Our target is a surface-adhesin protein E-like domain-containing protein from an unclassified Thiobacillus, and the sequence here may be just one domain of it. The site is mostly a face of beta strands, bordered by loops.

Target: MVNRLGFASLIAMSLYAITSQASEWKSIGTDDKGNIWAVDRASIVAEGNIVRSWTRIDFKEQQPYPPNGELIKHVLSVNVVNCDKHQIGVKASRLLRVDGSVITAHEDTDSNIQWQTVAPDTVVEKTMSYVCANAKKQK

We begin with a 64-residue minibinder: MIVFKKKGNKYIVIRKRYNKKTGKIKVKVEREFDTFEEAEKYATKQFIIAAMFGEPGFSYEIIE

Predicted starting complex, target first:
Amino acid sequence: MVNRLGFASLIAMSLYAITSQASEWKSIGTDDKGNIWAVDRASIVAEGNIVRSWTRIDFKEQQPYPPNGELIKHVLSVNVVNCDKHQIGVKASRLLRVDGSVITAHEDTDSNIQWQTVAPDTVVEKTMSYVCANAKKQK
Amino acid sequence: MIVFKKKGNKYIVIRKRYNKKTGKIKVKVEREFDTFEEAEKYATKQFIIAAMFGEPGFSYEIIE
């Protein structure tokens, strides 16, 4: 059985994990439809030439989710960026209601990521440029 | 625009794009799935990709 010092260490480690999981949402900009894009600065990690980050799109106009008619307010996604090729893809995603609860959530395997070339002068390009400039290197 | 269709026992996901220059609708993607779960996962991915490029839209159509 773990002694009291072991329990204290677990509590301390849990506190560090909570603080290390704190998000730092940075607003990137607004697209032509009025949707707001943001990136969690604390989540930006480089793995070779691929950068991962949590990204959020807040829709100006909520979008219907056809299977049950619920309204999508937010997309919360793990985006992957190939900074050398100027390409972006989605590794994981959640569609959220206005109150932040989850309508549906998905994750792709790396081989199934649908890569998209990013056009200049778009909010998605601004998002990509930001994460490429601000990534922490993973060893 | 993402269209999610149910046709008999099949689920169909279509990505359509309106060409402003020609006035024509182009079908960019059409995939057929045996299960709701596979189709819904794919449709959600296409919706997010479309939203990234300023074209959000999601609709449902039942075809007998």

Every structure and every verdict on binding that follows comes from prediction, and none from measurement.

The binder lays its helix across the site. Its F47, I48 and M52 meet a nonpolar stretch that includes the target's F59, I72, V75, V90 and L95. Its E40, K41 and K45 face a more polar patch around the target's Y65, T104, H106 and D108, and its fourth strand touches the target's P66. Each candidate adds mutations to the baseline, the best binder so far.

We try E40S with Y60Q, and binding drops in the model. Binder E40 hydrogen-bonds to the target's Y65, T104 and H106, whereas the shorter serine only touches P67. Next door, binder K41 loses its salt bridge to the target's D108, and on the fourth strand glutamine hardly reaches the proline that Y60 rested against. The thinner polar network is a plausible cause, and we keep the baseline.

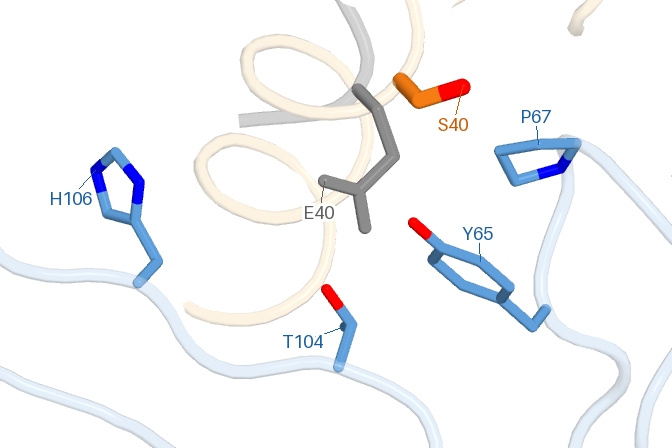
Here is E40S near Y65, P67, T104 and H106, with the old side chain gray, the new one orange and target residues blue. In every panel, a dashed line is a polar contact in that particular model; the discussion ignores those that don't recur across predictions.

For the K41R, F53D and Y60M variant, predicted affinity holds roughly steady. Arginine preserves the positive charge and does what lysine did, lying against the target's H106, hydrogen-bonding to the E107 backbone and pairing with D108. Aspartate at the helix end mostly lets go of the target's Q116, while methionine covers its P66 and P67. These changes may be neutral or may cancel; the baseline stays.

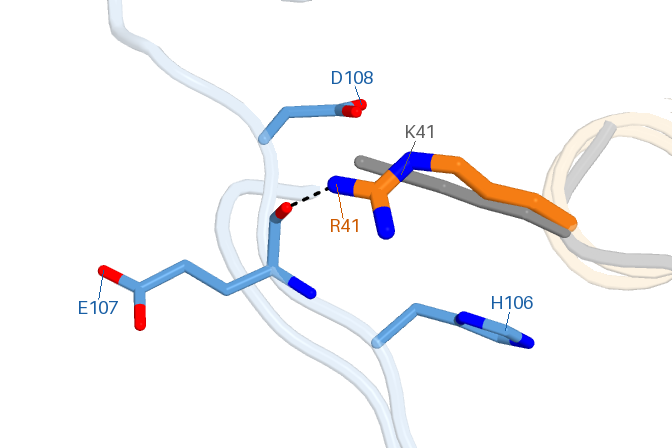
K41R is shown with the target's H106, E107 and D108.

With E40F and I49L, modelled binding weakens sharply. Phenylalanine leans on the target's Y65 and P67 but cannot make glutamate's hydrogen bonds, and binder K41 again loses its salt bridge. Leucine, further along the helix, trades the target's Q116 for V90. New nonpolar contact seems a poor exchange for that polar network.

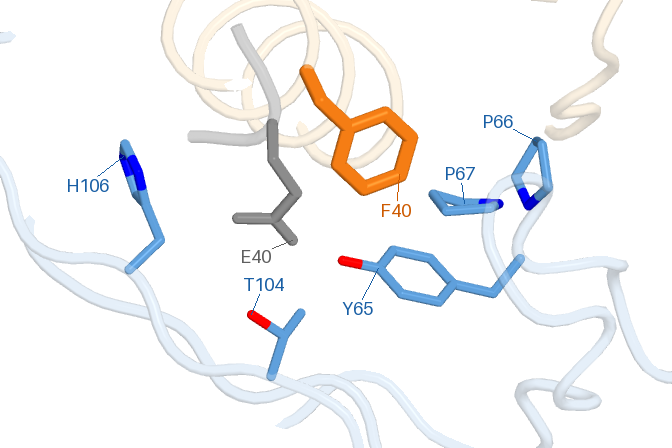
This is E40F beside the target's Y65, P66, P67, T104 and H106.

We try E40R with F47Y, and predicted binding falls steeply. The model cannot place the binder reliably, so we have no new contacts to read. Arginine reverses the charge at position 40, and tyrosine adds a hydroxyl where binder F47 nestles among the target's F59, Q63, I72 and L95. Either could be responsible.

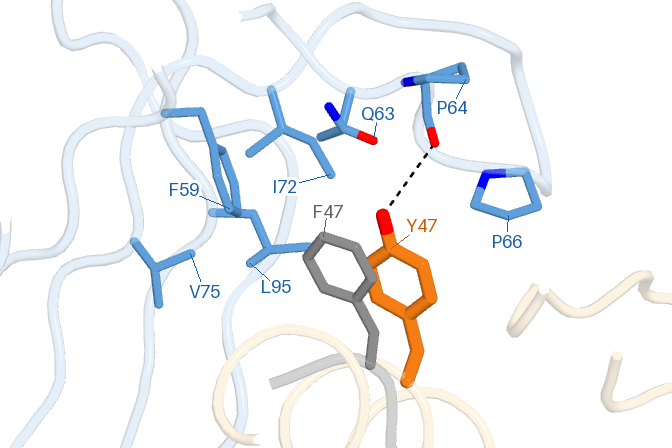
F47Y appears among the target's F59, Q63, P64, P66, I72, V75 and L95.

For K41A, I48Q and I49V together, computed affinity declines. Alanine still touches the target's H106 but has no charge to offer D108. Glutamine at mid-helix gains a hydrogen bond to the target's S77 while giving up L95, and the smaller valine only grazes its Q114 and Q116. The new bond apparently cannot cover the losses.

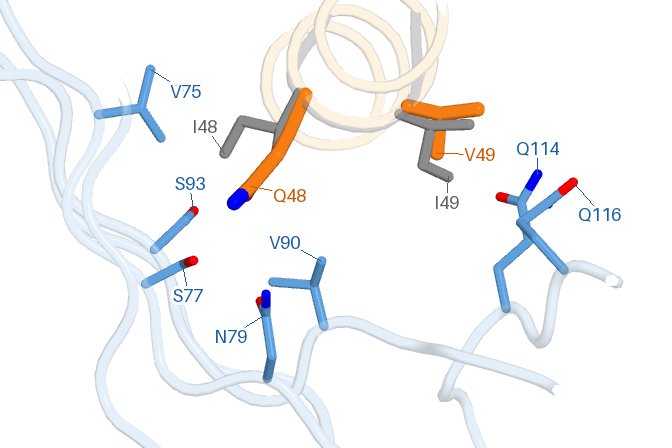
I48Q and I49V are drawn with the target's V75, S77, V90, S93, Q114 and Q116.

With K45I, F47E and M52P, predicted binding weakens greatly, and no dependable pose emerges. Isoleucine cannot replace binder K45's bonds to the target's D108 and N112. Glutamate brings charge to a largely nonpolar pocket, and proline, which disrupts helices, replaces a methionine that lay against the target's W37 and V90.

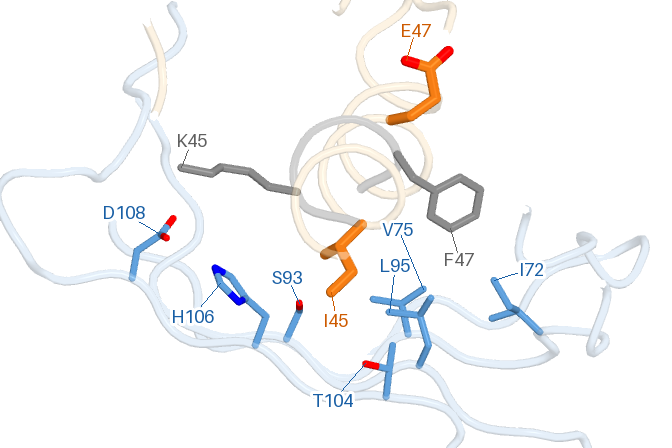
Here are K45I and F47E near the target's I72, V75, L95, H106 and D108.

We try F47P with P56A, and binding plunges in the model, leaving the placement uncertain. The binder's loop residue P56 only brushed the target's F59 and Q63. I would sooner suspect F47P, which removes a well-packed ring and takes a backbone hydrogen bond out of the helix.

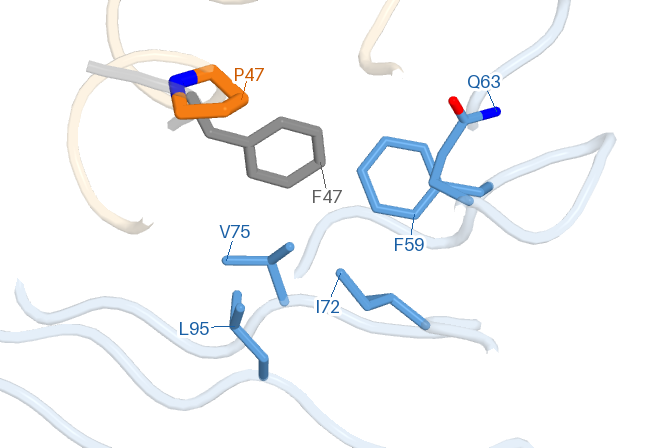
F47P is shown against the target's F59, Q63, I72, V75 and L95.

For the F36N, F47P and M52L variant, predicted affinity declines heavily, again without a trustworthy pose. Asparagine replaces the binder ring that touched the target's P67, and leucine is shorter than methionine. The mid-helix proline, shared with the previous candidate, is the likeliest problem.

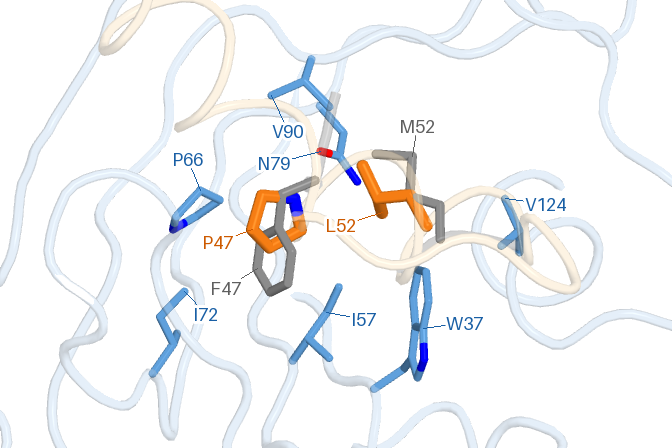
M52L and F47P appear with the target's W37, I57, I72, V90 and V124.

With F36M, K41T and G54Y, modelled binding weakens greatly. Methionine finds no lasting replacement for the contact with the target's P67, and threonine keeps H106 but lets go of E107 and D108. In the binder's loop, glycine's backbone bond to the target's K33 gives way to a tyrosine that merely skims Q116. Binder E40 loses hydrogen bonds too, so the damage looks widespread.

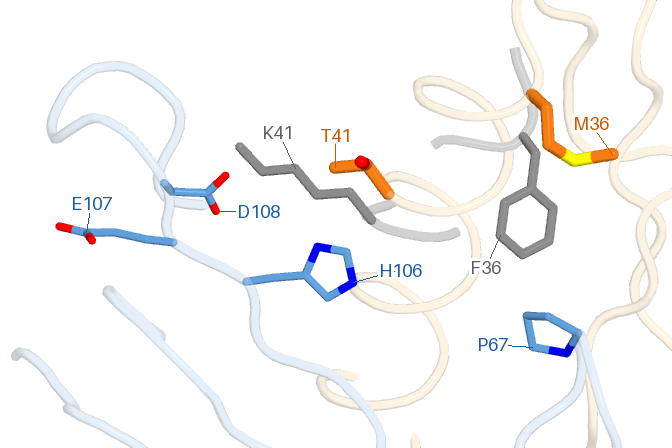
K41T and F36M are drawn beside the target's P67, H106, E107 and D108.

We try F36L, K41L and T44D, and predicted binding drops so far that the pose is unresolved. Binder T44 sat against the target's L95 and H106, probably an awkward place for a charge. Losing lysine while adding aspartate also makes the helix more negative near the target's acidic D108, which may contribute.

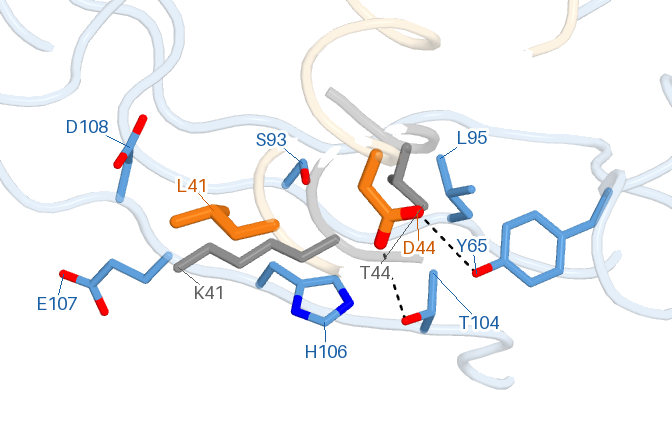
Here are T44D and K41L near the target's L95, T104, H106, E107 and D108.

For the F4V, K28L and F58Y variant, computed affinity improves. Binder positions 4 and 28, on the first and third strands, have no stable contact with the target before or after. On the fourth strand, F58 touched the target's P66, and tyrosine now spreads across Y65, P66 and P67. Aromatic rings stack well on prolines, so this may explain the gain, though the other mutations could act through the fold. All three enter the baseline.

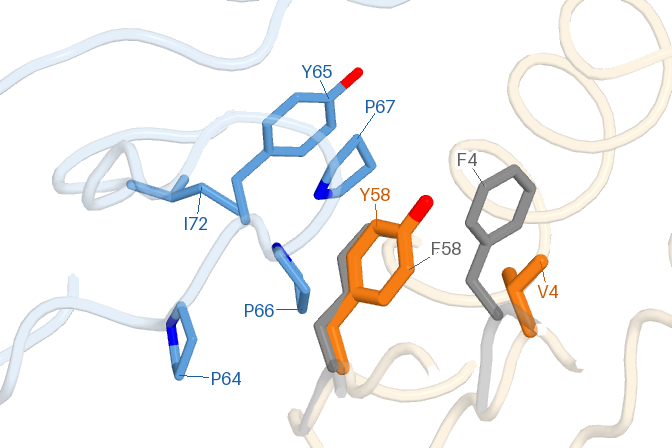
F58Y and F4V are shown with the target's P64, Y65, P66, P67 and I72.

With K41Y, Y42H and P56Y, predicted binding weakens sharply. Tyrosine 41 hydrogen-bonds to the target's D108 but cannot form a salt bridge, and histidine 42 loses a faint touch on the target's Q114. Tyrosine 56 gains hydrogen bonds to the target's D31 and N35, yet binder E40 and Y58 both lose some packing. The missing positive charge is a reasonable suspect, and none of these mutations is kept.

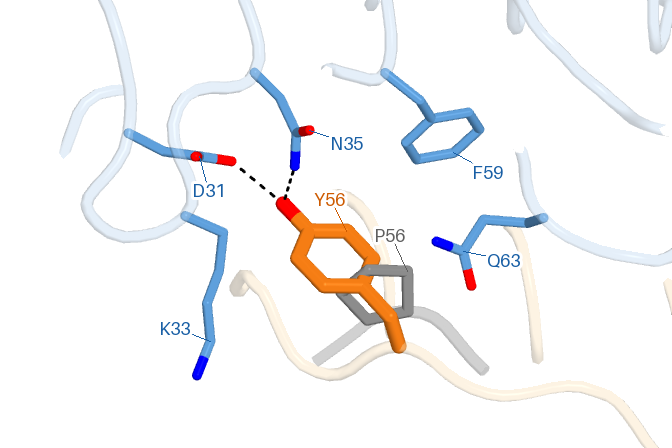
This is P56Y among the target's D31, K33, N35, F59 and Q63.

We try E40R, A51R and M52L; binding falls steeply in the model. The whole binder shifts. Arginine 40 scarcely reaches the target's Y65, and binder K41 leaves H106. Arginine 51 makes only glancing contact where alanine fitted against the target's F59, while leucine 52 exchanges the target's W37 and I88 for I57. The long, charged side chains may be pushing the helix out of position.

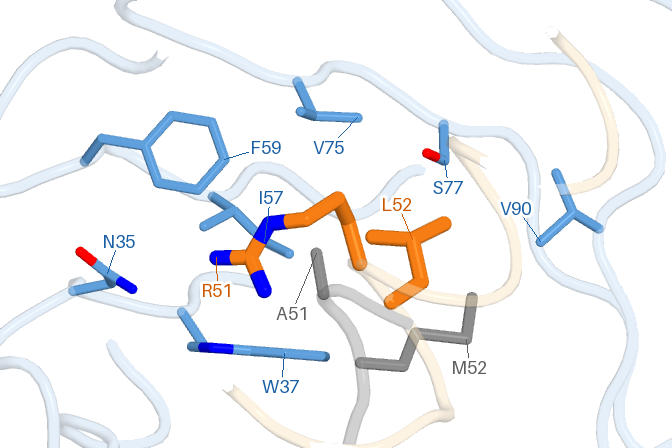
M52L and A51R appear near the target's N35, W37, I57, F59 and V90.

For F53Y with P56Y, predicted affinity improves. At the helix end, tyrosine 53 keeps phenylalanine's contact with the target's Q116 and adds a hydrogen bond to it. In the loop, tyrosine 56 lies against the target's K33 and F59 and bonds to D31 and N35, although binder G54 loses its bond to K33. Rings carrying hydroxyls seem to suit these partly polar edges, and both join the baseline. P56Y made the same contacts alongside K41Y and Y42H, which suggests those partners caused that earlier loss.

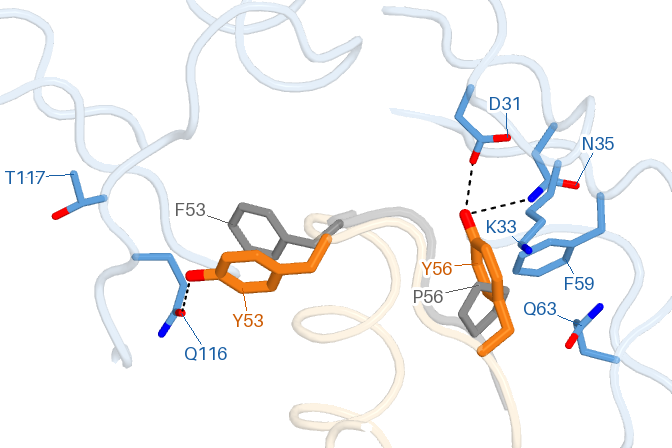
P56Y and F53Y are drawn with the target's D31, K33, N35, F59 and Q116.

With Y18F, Y56D and Y58P, modelled binding weakens greatly. Binder position 18, on the second strand, stays off the interface. Aspartate 56 abandons the target's D31, N35 and F59, and proline 58 no longer covers its Y65, P66 and P67. Binder Y53 also loses its bond to the target's Q116. Removing both contacting rings probably accounts for much of the drop.

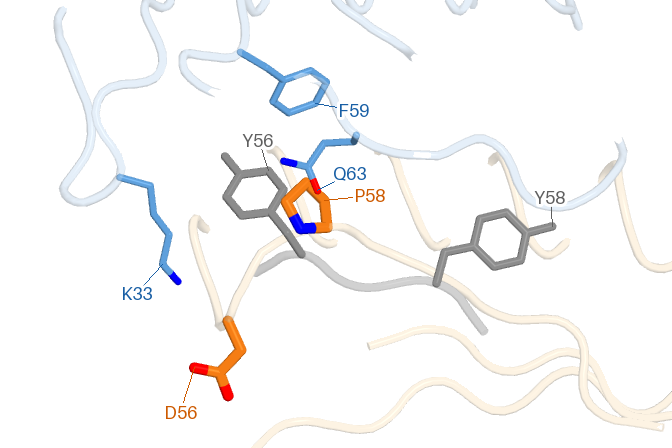
Y56D and Y58P are shown near the target's K33, F59 and Q63, with the old binder laid onto the new pose.

We try E40M with K41S, and predicted binding drops a long way. Methionine rests on the target's Y65 and P67 without glutamate's hydrogen bonds. Serine bonds to the target's H106 but no longer engages E107 or D108. Once more, this patch seems to prefer the original charged pair.

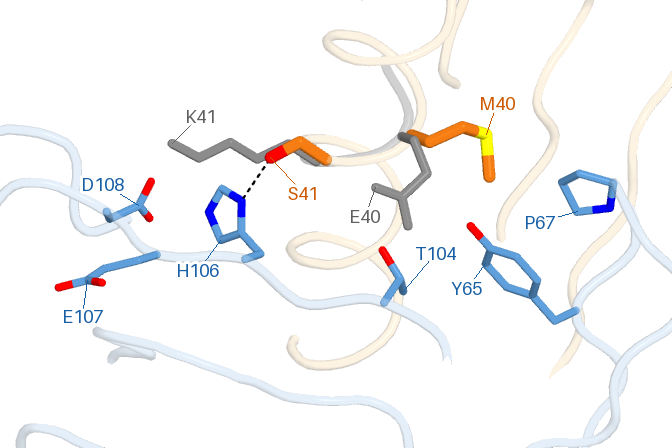
Here are E40M and K41S beside the target's Y65, P67, T104, H106, E107 and D108.

For the A51L, Y53R and Y58F variant, computed affinity declines. Leucine gains contact with the target's I57 and F59, but arginine hardly engages its Q116, and phenylalanine misses its P67. Binder Y56 also loses its bond to the target's N35. That fits a role for the tyrosines at 53 and 58, without separating them.

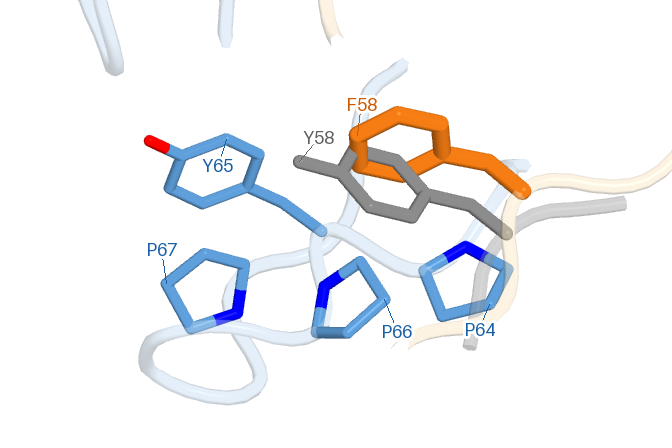
Y58F appears with the target's P64, Y65, P66 and P67.

With Y56P and Y58I, predicted binding weakens. Proline returns to the target's F59 and Q63, giving up the bonds to D31 and N35, while isoleucine only grazes its P64 and P66. A branched side chain seems a poor substitute for a flat ring on this proline-rich stretch.

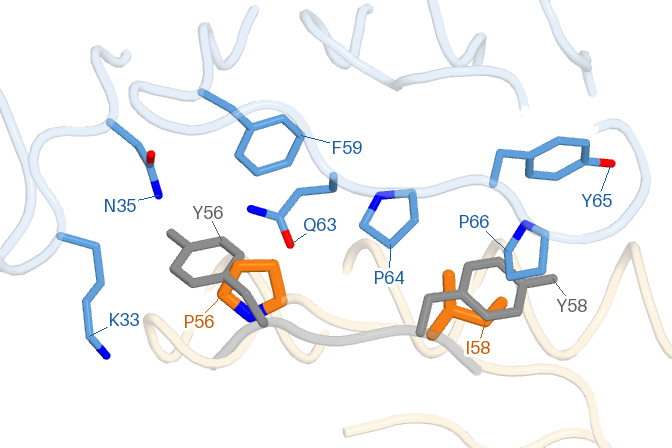
Y56P and Y58I are drawn near the target's K33, N35, F59, Q63, Y65 and P66.

We try E40L with F47L; binding falls heavily in the model, with no reliable pose. Leucine cannot supply binder E40's hydrogen bonds, and at 47 it is nonpolar but smaller than phenylalanine. Greasiness alone may not satisfy that pocket, though we cannot tell the two effects apart.

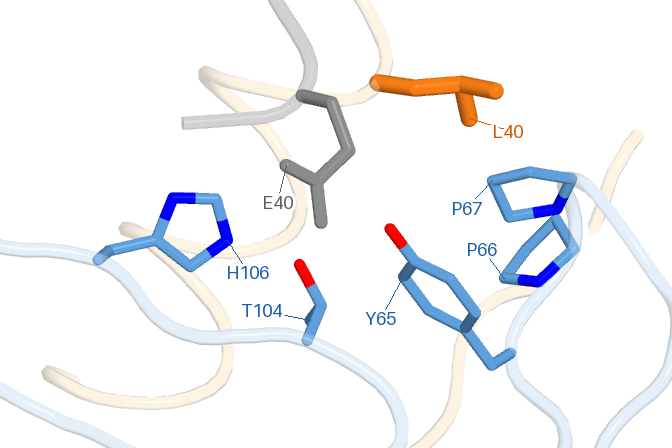
This is E40L beside the target's Y65, P66, P67, T104 and H106.

The best design overall therefore carries F4V, K28L, F53Y, P56Y and F58Y. It is predicted to bind far better than the start, with a confidently modelled interface.

Final design: MIVVKKKGNKYIVIRKRYNKKTGKIKVLVEREFDTFEEAEKYATKQFIIAAMYGEYGYSYEIIE

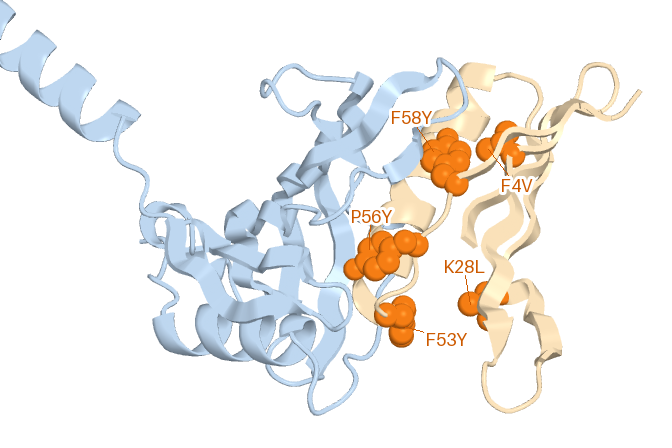
The whole final complex has the target in pale blue, the binder in pale orange and the side chains that differ from the start as orange spheres.

So what does this target want? The predictions favor a helix with phenylalanine at 47, seated among the target's F59, I72 and L95, and nonpolar support from binder I48 and M52. They favor glutamate at 40, hydrogen-bonding to the target's Y65, T104 and H106, and positive charges at 41 and 45 facing its D108; lysine or arginine appears to serve at 41. Around that core they favor tyrosines: 53 for the target's Q116, 56 for its D31, N35 and F59, and 58 across its Y65, P66 and P67.

They argue against replacing binder E40 or F47, removing the charge at 41, putting proline in the helix, or introducing charges at 44, 47 or 51. Because the mutations always came in groups, each of these preferences is an inference from the pattern across candidates.